# Reading a nanobody interface with a Halomonas DUF995 protein

The starting design is a 115-residue nanobody that sets all three CDR loops against the strands and neighbouring loops of its target, a DUF995 domain-containing protein from Halomonas. Every structure and binding outcome here is computed from modelled complexes rather than measured.

Target: MRVQVSSITGICLAAALSTLSASTFADTDTNDERLSGEEIRELVWGNQVQGEMAGGEAYSEVYLPDGEIVGDGYSGEATIVDDTMCFDYGGEEIDCYGVRRNSEGDIEWIKDDEVAGFGTISDAP

Starting binder: QLQLVESGGGLVQAGGSMRLSCAASRNIVNYIMGWHRQAPGKQRELVAKISGTSTDYADSVKGRFTISRDNTKNTVYLQMNSLKVEDTAVYYCAAWLLFSLPEYWGQGTQVTVSS

Backbone model:
């Protein structure tokens, strides 16, 4: 006596399930949303950023947990004001930038709704 | 305001050397310092810049010019070697902070390279 197992080659939901996998992918091309001040602190403080400003200036800075900026032979103070990061190198003016991450996870510095520079973040040395 | 005063320009024979100085009125340790030049009928161009200990040069001067600074004297230097007639220009000292464009300028010093 043989047991037949008719596998119902059904057609079990293959079409319906494929529609559930739509689309978490659209956000990776551009990210227009700036980080909040809390998100900026969590991302940048305690870390290193290396990059280039829009004018062609290469830089490498470490942002210490107390807000000190450590550059190559120079220093400054970083603060959060609202949803911006402000840079004080001891000049007469303090410049503040929005922060955005691009699709590669790099930092973009935003001023006046324009990208003013970019950087790659890494652990502080 | 930060003030910059250039000195050391003048007339020099091609193949010769010259050192320019830029005296700053305040501490410059946190500034990017640069030398720009403007030849007759041409746009001003960046020649060399220094940020901390990191330096960068225009291709036309690499290997011939050296930028340096002495933070204890608030002074930046441009050592120019193997000078060419095309190096003839007014040379300007400039200073800026990382997240800005060049903001402070000296009055300029003339460098004339004769053949």
């Amino acid at each position: 006596m043989r047991v037949q197992v008719s596998s119902i080659t059904g057609i079990c939901l293959a079409a319906a399930l494929s529609t559930l996998s739509a689309s978490t992918f659209a956000d990776t091309d551009t990210n227009d949303e700036r980080l909040s001040g809390e998100e900026i602190r969590e991302l940048v403080w305690g870390n290193q950023v290396q990059g280039e400003m829009a004018g062609g200036e290469a830089y490498s800075e470490v942002y210490l947990p107390d807000g000190e900026i450590v550059g190559d032979g120079y220093s400054g103070e970083a603060t959060i004001v609202d949803d911006t990061m402000c840079f004080d190198y001891g000049g007469e003016e303090i410049d503040c930038y929005g922060v955005r991450r691009n699709s590669e996870g790099d930092i973009e510095w935003i001023k006046d709704d324009e990208v003013a520079g970019f950087g790659t973040i890494s652990d502080a040395p | 305001q930060l003030q910059l005063v250039e000195s050391g320009g003048g007339l020099v024979q091609a193949g010769g050397s010259m050192r320019l100085s830029c005296a700053a009125s305040r501490n410059i340790v946190n500034y990017i310092m640069g030398w720009h030049r403007q030849a007759p009928g041409k746009q001003r161009e960046l020649v060399a810049k220094i940020s901390g200990t990191s330096t960068d040069y225009a291709d036309s001067v690499k290997g011939r010019f050296t930028i340096s600074r002495d933070n204890t004297k608030n002074t930046v230097y441009l050592q120019m070697n193997s000078l060419k007639v095309e190096d003839t220009a007014v040379y300007y000292c400039a200073a800026w902070l990382l997240f800005s464009l060049p903001e402070y300028w000296g009055q300029g010093t003339q460098v004339t390279v004769s053949s």

Numbering is sequential along each chain, not an antibody scheme. The binder's CDR3 rests Leu97, Leu98 and Phe99 on a patch that includes target Met53, Phe87, Tyr89 and Trp109. In CDR1, Asn30 hydrogen-bonds to the target backbone. In CDR2, Lys49 forms a salt bridge with target Glu57, and Thr53 hydrogen-bonds to target Asp72.

Each step is compared with the reference, meaning the best design so far.

## Step 1: N30V/F99W

Binder Asn30 lies against target Tyr74 and Tyr89 and hydrogen-bonds to the backbone of Ser75 and Tyr89, while binder Phe99 occupies the aromatic patch. The short version: likely much worse binding. No reliable pose emerges. Valine cannot make side-chain hydrogen bonds and tryptophan may be too bulky, so either could be responsible.

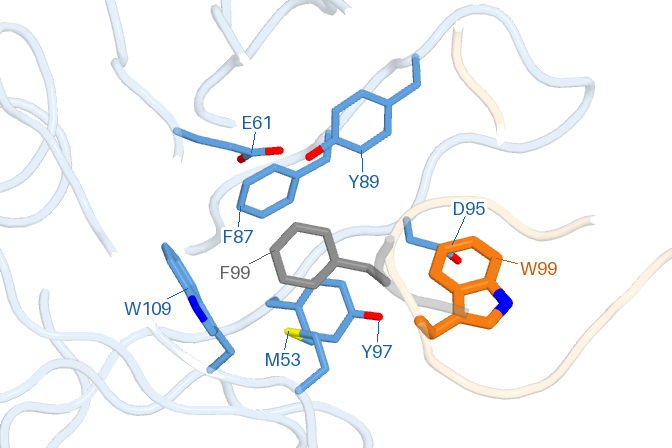
F99W overlaid on the earlier pose, with the old side chain gray, the new one orange and target residues, including Phe87, Tyr97 and Trp109, blue. These views use one predicted model apiece and draw its polar contacts as dashes; the text counts only contacts that most of the models share.

## Step 2: F99L

Binder Phe99 nestles among target Met53, Phe87, Tyr89, Tyr97 and Trp109. With F99L, the predicted hold loosens sharply, and the binder's placement becomes uncertain. Leucine is hydrophobic too, but may lack the reach to fill this pocket.

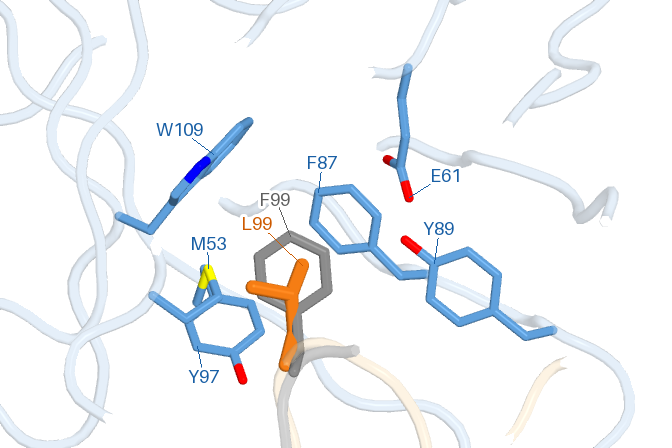
F99L among target Met53, Phe87, Tyr89 and Trp109.

## Step 3: N30L/S51R

Consider replacing the hydrogen-bonding Asn30 along with Ser51, which grazes target Asp72 and Tyr74. Relative to the reference, computed affinity is greatly lowered, with no dependable pose. Losing asparagine's hydrogen bonds is again plausible, although the long arginine could also crowd CDR2.

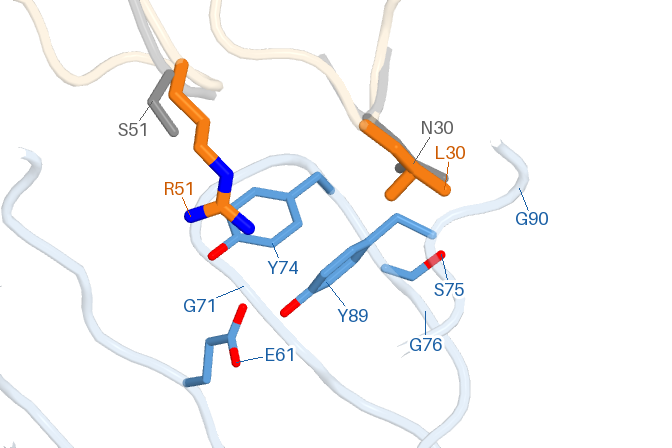
N30L/S51R overlaid on the earlier pose, near target Tyr74, Ser75 and Tyr89.

## Step 4: Y31G

Binder Tyr31 only brushes target Gly91. In short, Y31G likely binds far worse. The complex is unresolved, and that faint contact does not explain the loss. Glycine may leave CDR1 too flexible.

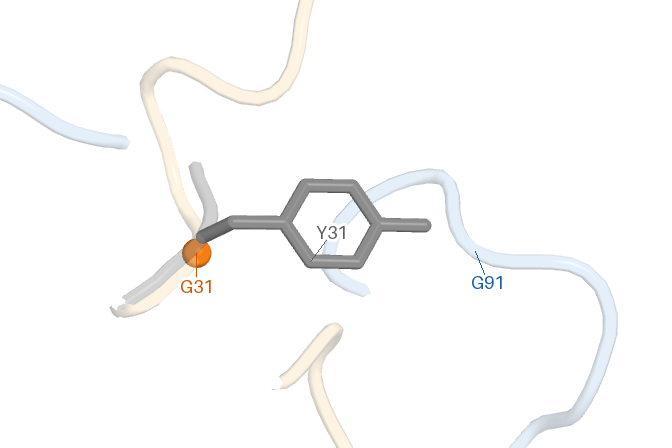
Y31G overlaid on the earlier pose, beside target Gly91.

## Step 5: F99Q

Glutamine replaces the ring lying between target Met53 and the surrounding aromatics. With F99Q, the modelled hold loosens, and no clear pose forms. A neutral amide probably gains too little here to repay its removal from water.

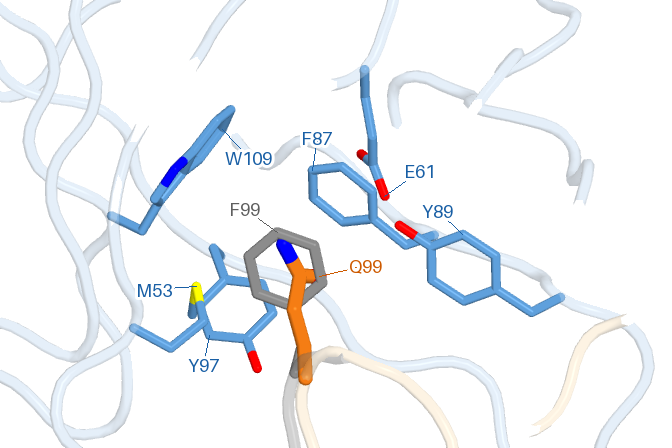
F99Q among target Met53, Glu61, Phe87 and Trp109.

## Step 6: G52L/S100F

Consider enlarging two small binder residues: Gly52, which skims target Asp72 and Gly73, and Ser100, which skims target Asp95. Expected affinity falls steeply, and the binder finds no settled position. Either site may lack room for a large hydrophobic group.

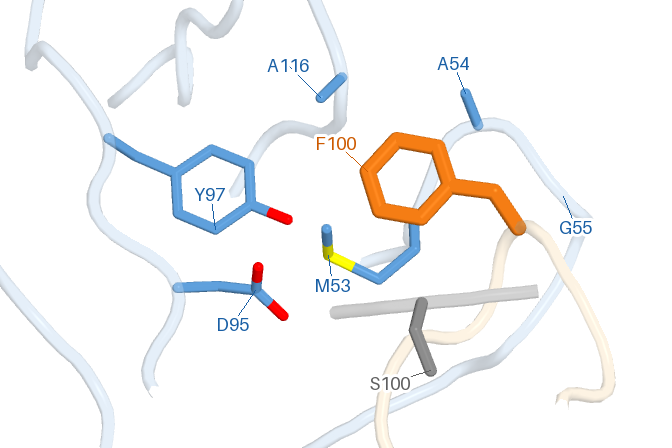
S100F overlaid on the earlier pose, near target Met53, Asp95 and Tyr97.

## Step 7: S100N

Binder Ser100, in marginal contact with target Asp95, becomes asparagine. The short version: likely better binding, and this becomes the reference. Asn100 lightly meets target Phe87 through Tyr89 and Glu93 through Asp95, while binder Phe99 gains packing against target Tyr59. The benefit may come from CDR3 settling differently, since the asparagine forms no firm contact itself.

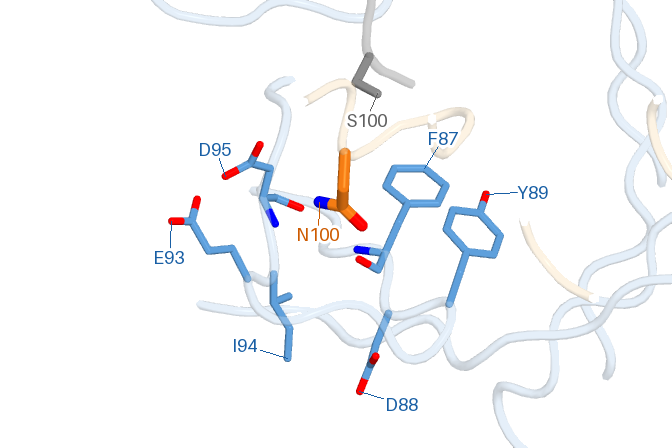
S100N with the old binder overlaid on the new pose, near target Phe87, Tyr89, Glu93 and Asp95.

## Step 8: L98T

In the new reference, binder Leu98 presses against target Met53, Glu57, Tyr59 and Tyr89. With L98T, the predicted grip weakens greatly, leaving no trustworthy pose. The shorter, more polar threonine probably cannot cover the same surface.

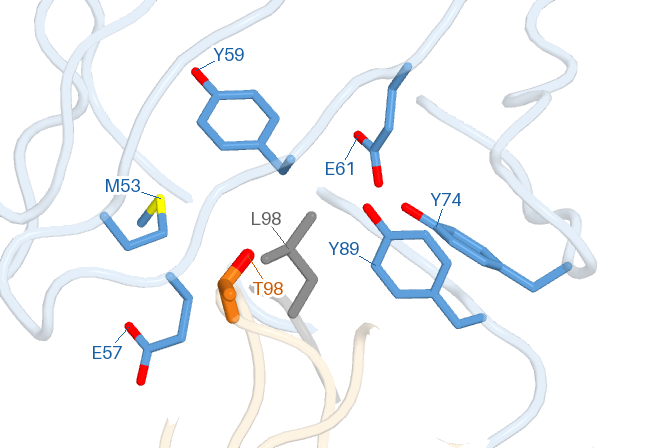
L98T among target Met53, Glu57, Tyr59 and Tyr89.

## Step 9: F99K/E103D

Consider lysine in place of the pocket-filling Phe99, plus a shorter acid for binder Glu103, which now has no steady target partner. Computed affinity is much lower, and the docking is uncertain. Burying a charge may be costly, but this pair cannot separate the two replacements.

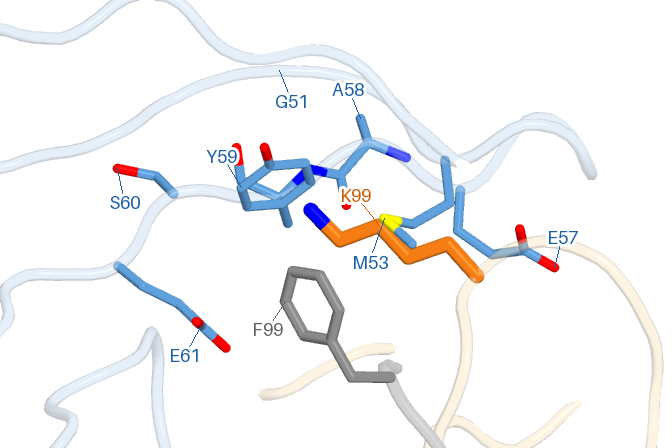
F99K overlaid on the earlier pose, near target Met53, Glu57, Tyr59 and Glu61.

## Step 10: F99K

Lysine alone now replaces Phe99 against target Met53 and the aromatics, with binder Asn100 retained. In brief: likely far worse binding, again without a reliable pose. E103D is therefore not needed for the loss. In this version of the loop, lysine may be unable to reach a partner for its charge.

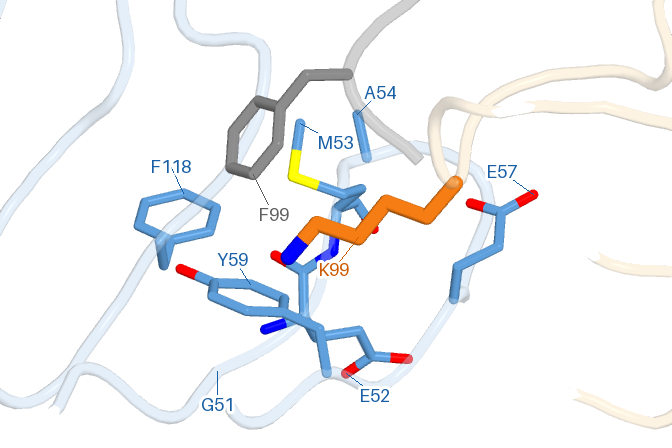
F99K overlaid on the earlier pose, near target Glu52, Met53, Glu57 and Tyr59.

## Step 11: T53H

Binder Thr53 hydrogen-bonds to target Asp72. With T53H, the modelled hold loosens drastically, and no convincing arrangement appears. Histidine can hydrogen-bond too, but its larger ring probably cannot match the hydroxyl's geometry.

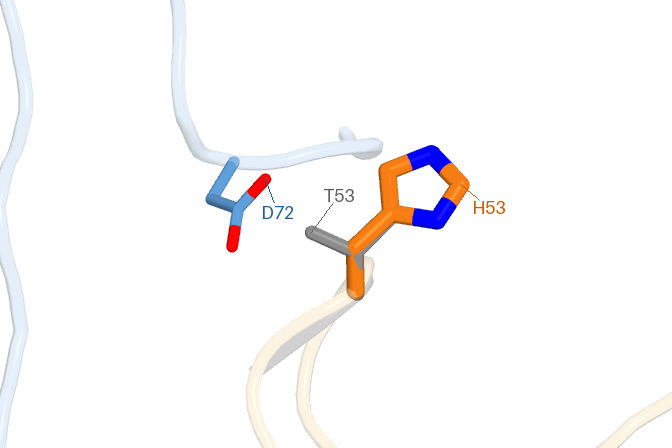
T53H overlaid on the earlier pose, beside target Asp72.

## Step 12: L98I

Consider swapping Leu98, which rests on target Met53, Glu57, Tyr59 and Tyr89, for its isomer. Predicted affinity is greatly lowered, and the pose is uncertain. Isoleucine, like threonine, branches close to the backbone, suggesting that shape matters here as well as hydrophobicity.

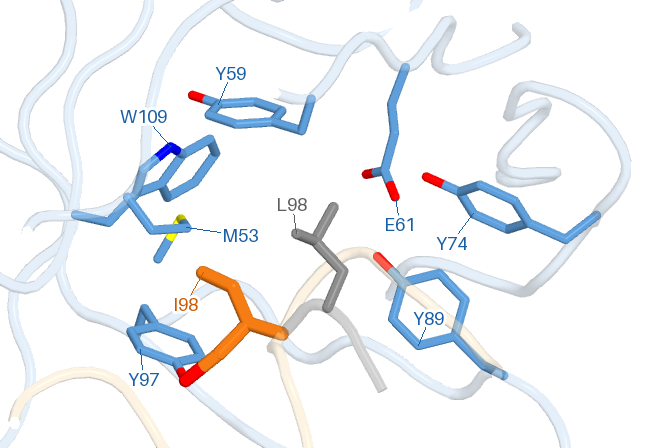
L98I among target Met53, Tyr59, Glu61 and Tyr89.

## Step 13: V29H/G52S

Binder Val29 grazes target Gly73 and Tyr74, and binder Gly52 now shares a backbone-to-backbone hydrogen bond with target Asp72. The short version: likely much worse binding, with no dependable contacts to inspect. A side chain at 52 might obstruct that close approach, consistent with step 6, but neither step isolates it.

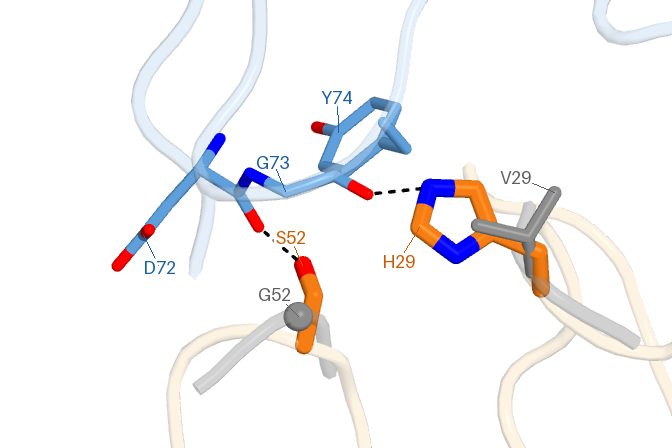
V29H/G52S beside target Asp72, Gly73 and Tyr74.

## Step 14: F99K/N100S

Lysine replaces Phe99 in the aromatic pocket, while Asn100, lightly touching the target around Phe87 and Asp95, returns to serine. With this pair, the predicted hold tightens greatly, making it the new reference.

Lys99 lies against target Met53, Phe87, Tyr89, Tyr97 and Trp109, keeps the backbone hydrogen bond to Tyr97, and adds a salt bridge with target Glu61. Binder Ser100 just brushes target Glu93, Asp95 and Tyr97. Lysine's hydrocarbon stem apparently stands in for the ring while its tip pairs with the acid.

This design differs from step 10 only at position 100, so the lysine's predicted benefit depends on its neighbour. The smaller serine may let the loop aim it at target Glu61.

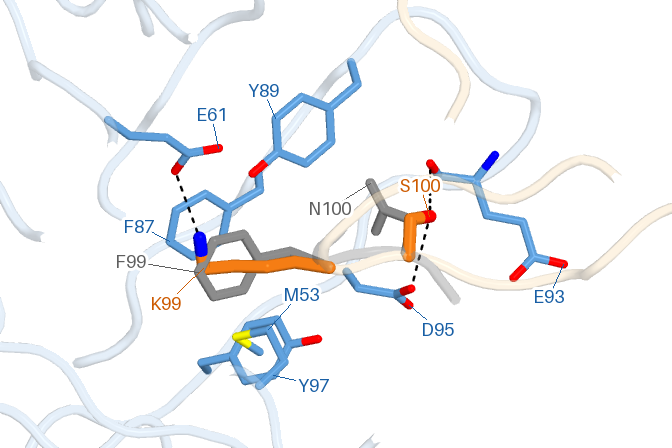
F99K/N100S among target Met53, Glu61, Phe87, Asp95 and Tyr97.

## Step 15: S51Y/K99H

Consider replacing Ser51, at the fringe of target Asp72 and Tyr74, together with the salt-bridging Lys99. Relative to the reference, expected affinity is far lower.

Binder Tyr51 packs against and hydrogen-bonds to target Tyr74. His99 stays in the pocket and hydrogen-bonds to target Tyr89, against which binder Asn30 also gains packing. However, position 99 loses target Glu61 and Trp109, and binder Leu101 loses its backbone hydrogen bond to target Asp95. These losses probably outweigh the gains, though neither replacement is tested alone.

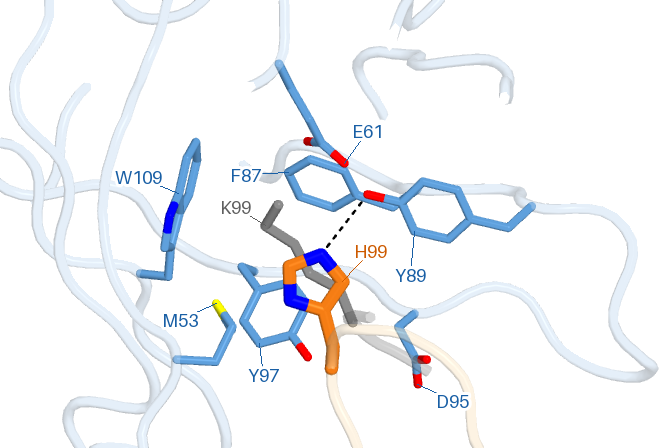
K99H among target Glu61, Tyr89, Tyr97 and Trp109.

## Step 16: L97F/S100H

Binder Leu97 leans on target Tyr89, and Ser100 skims target Glu93, Asp95 and Tyr97. In short: likely far worse binding, with no well-defined pose. Either new ring could crowd CDR3 and displace its lysine.

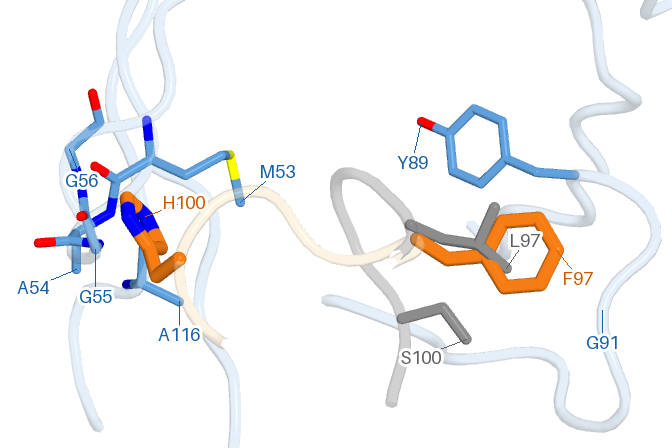
L97F/S100H overlaid on the earlier pose, near target Met53, Tyr89 and Gly91.

## Step 17: L98A/K99L

Binder Leu98 covers target Met53, Glu57, Tyr59, Glu61 and Tyr89, while Lys99 pairs with that same Glu61. With both replaced, the computed hold loosens severely, and placement is unreliable. Alanine offers little packing surface and leucine cannot form a salt bridge, so both may contribute.

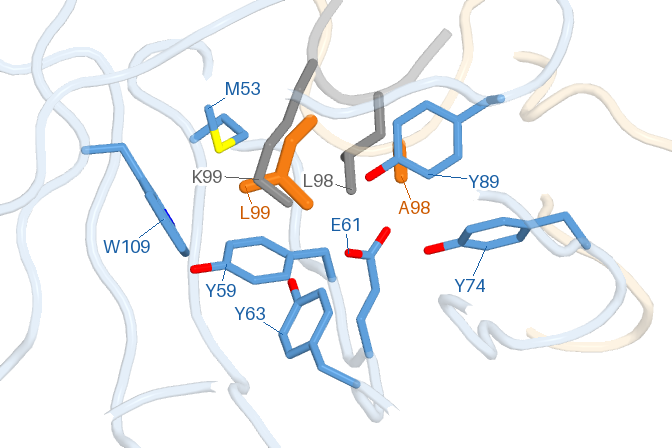
L98A/K99L among target Met53, Tyr59, Glu61 and Tyr89.

## The final design and what the target wants

The best design comes from step 14: QLQLVESGGGLVQAGGSMRLSCAASRNIVNYIMGWHRQAPGKQRELVAKISGTSTDYADSVKGRFTISRDNTKNTVYLQMNSLKVEDTAVYYCAAWLLKSLPEYWGQGTQVTVSS

Because position 100 is back to serine, F99K is its only difference from the start. It is predicted to bind far better than the starting design, with moderate confidence in the modelled interface.

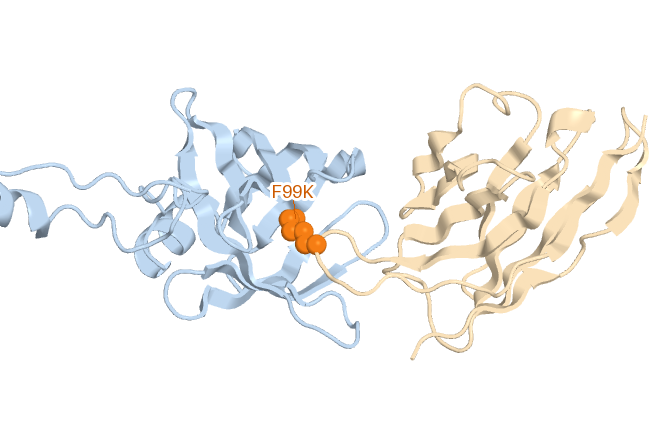
The final complex, with the target pale blue, the binder pale orange and the F99K side chain as orange spheres.

The predictions favor a CDR3 that serves both the aromatic and the acidic character of this site. That means leucines at binder positions 97 and 98 for packing, and a lysine at 99 that crosses the aromatic pocket to target Glu61, with serine beside it at 100. Asparagine at 100 is favored alongside Phe99 but strongly disfavored alongside Lys99.

Around that core, the favored model uses polar partners: binder Asn30 for the target backbone, Thr53 and Ser54 for target Asp72, Lys49 for target Glu57, and Arg26 for target Glu92.

Single replacements argue against threonine or isoleucine at binder position 98, leucine or glutamine at 99, glycine at 31 and histidine at 53. Replacing Asn30 or adding bulk at 29, 51, 52 or 97, or a ring at 100, also looks unfavorable, although that evidence comes only from paired replacements.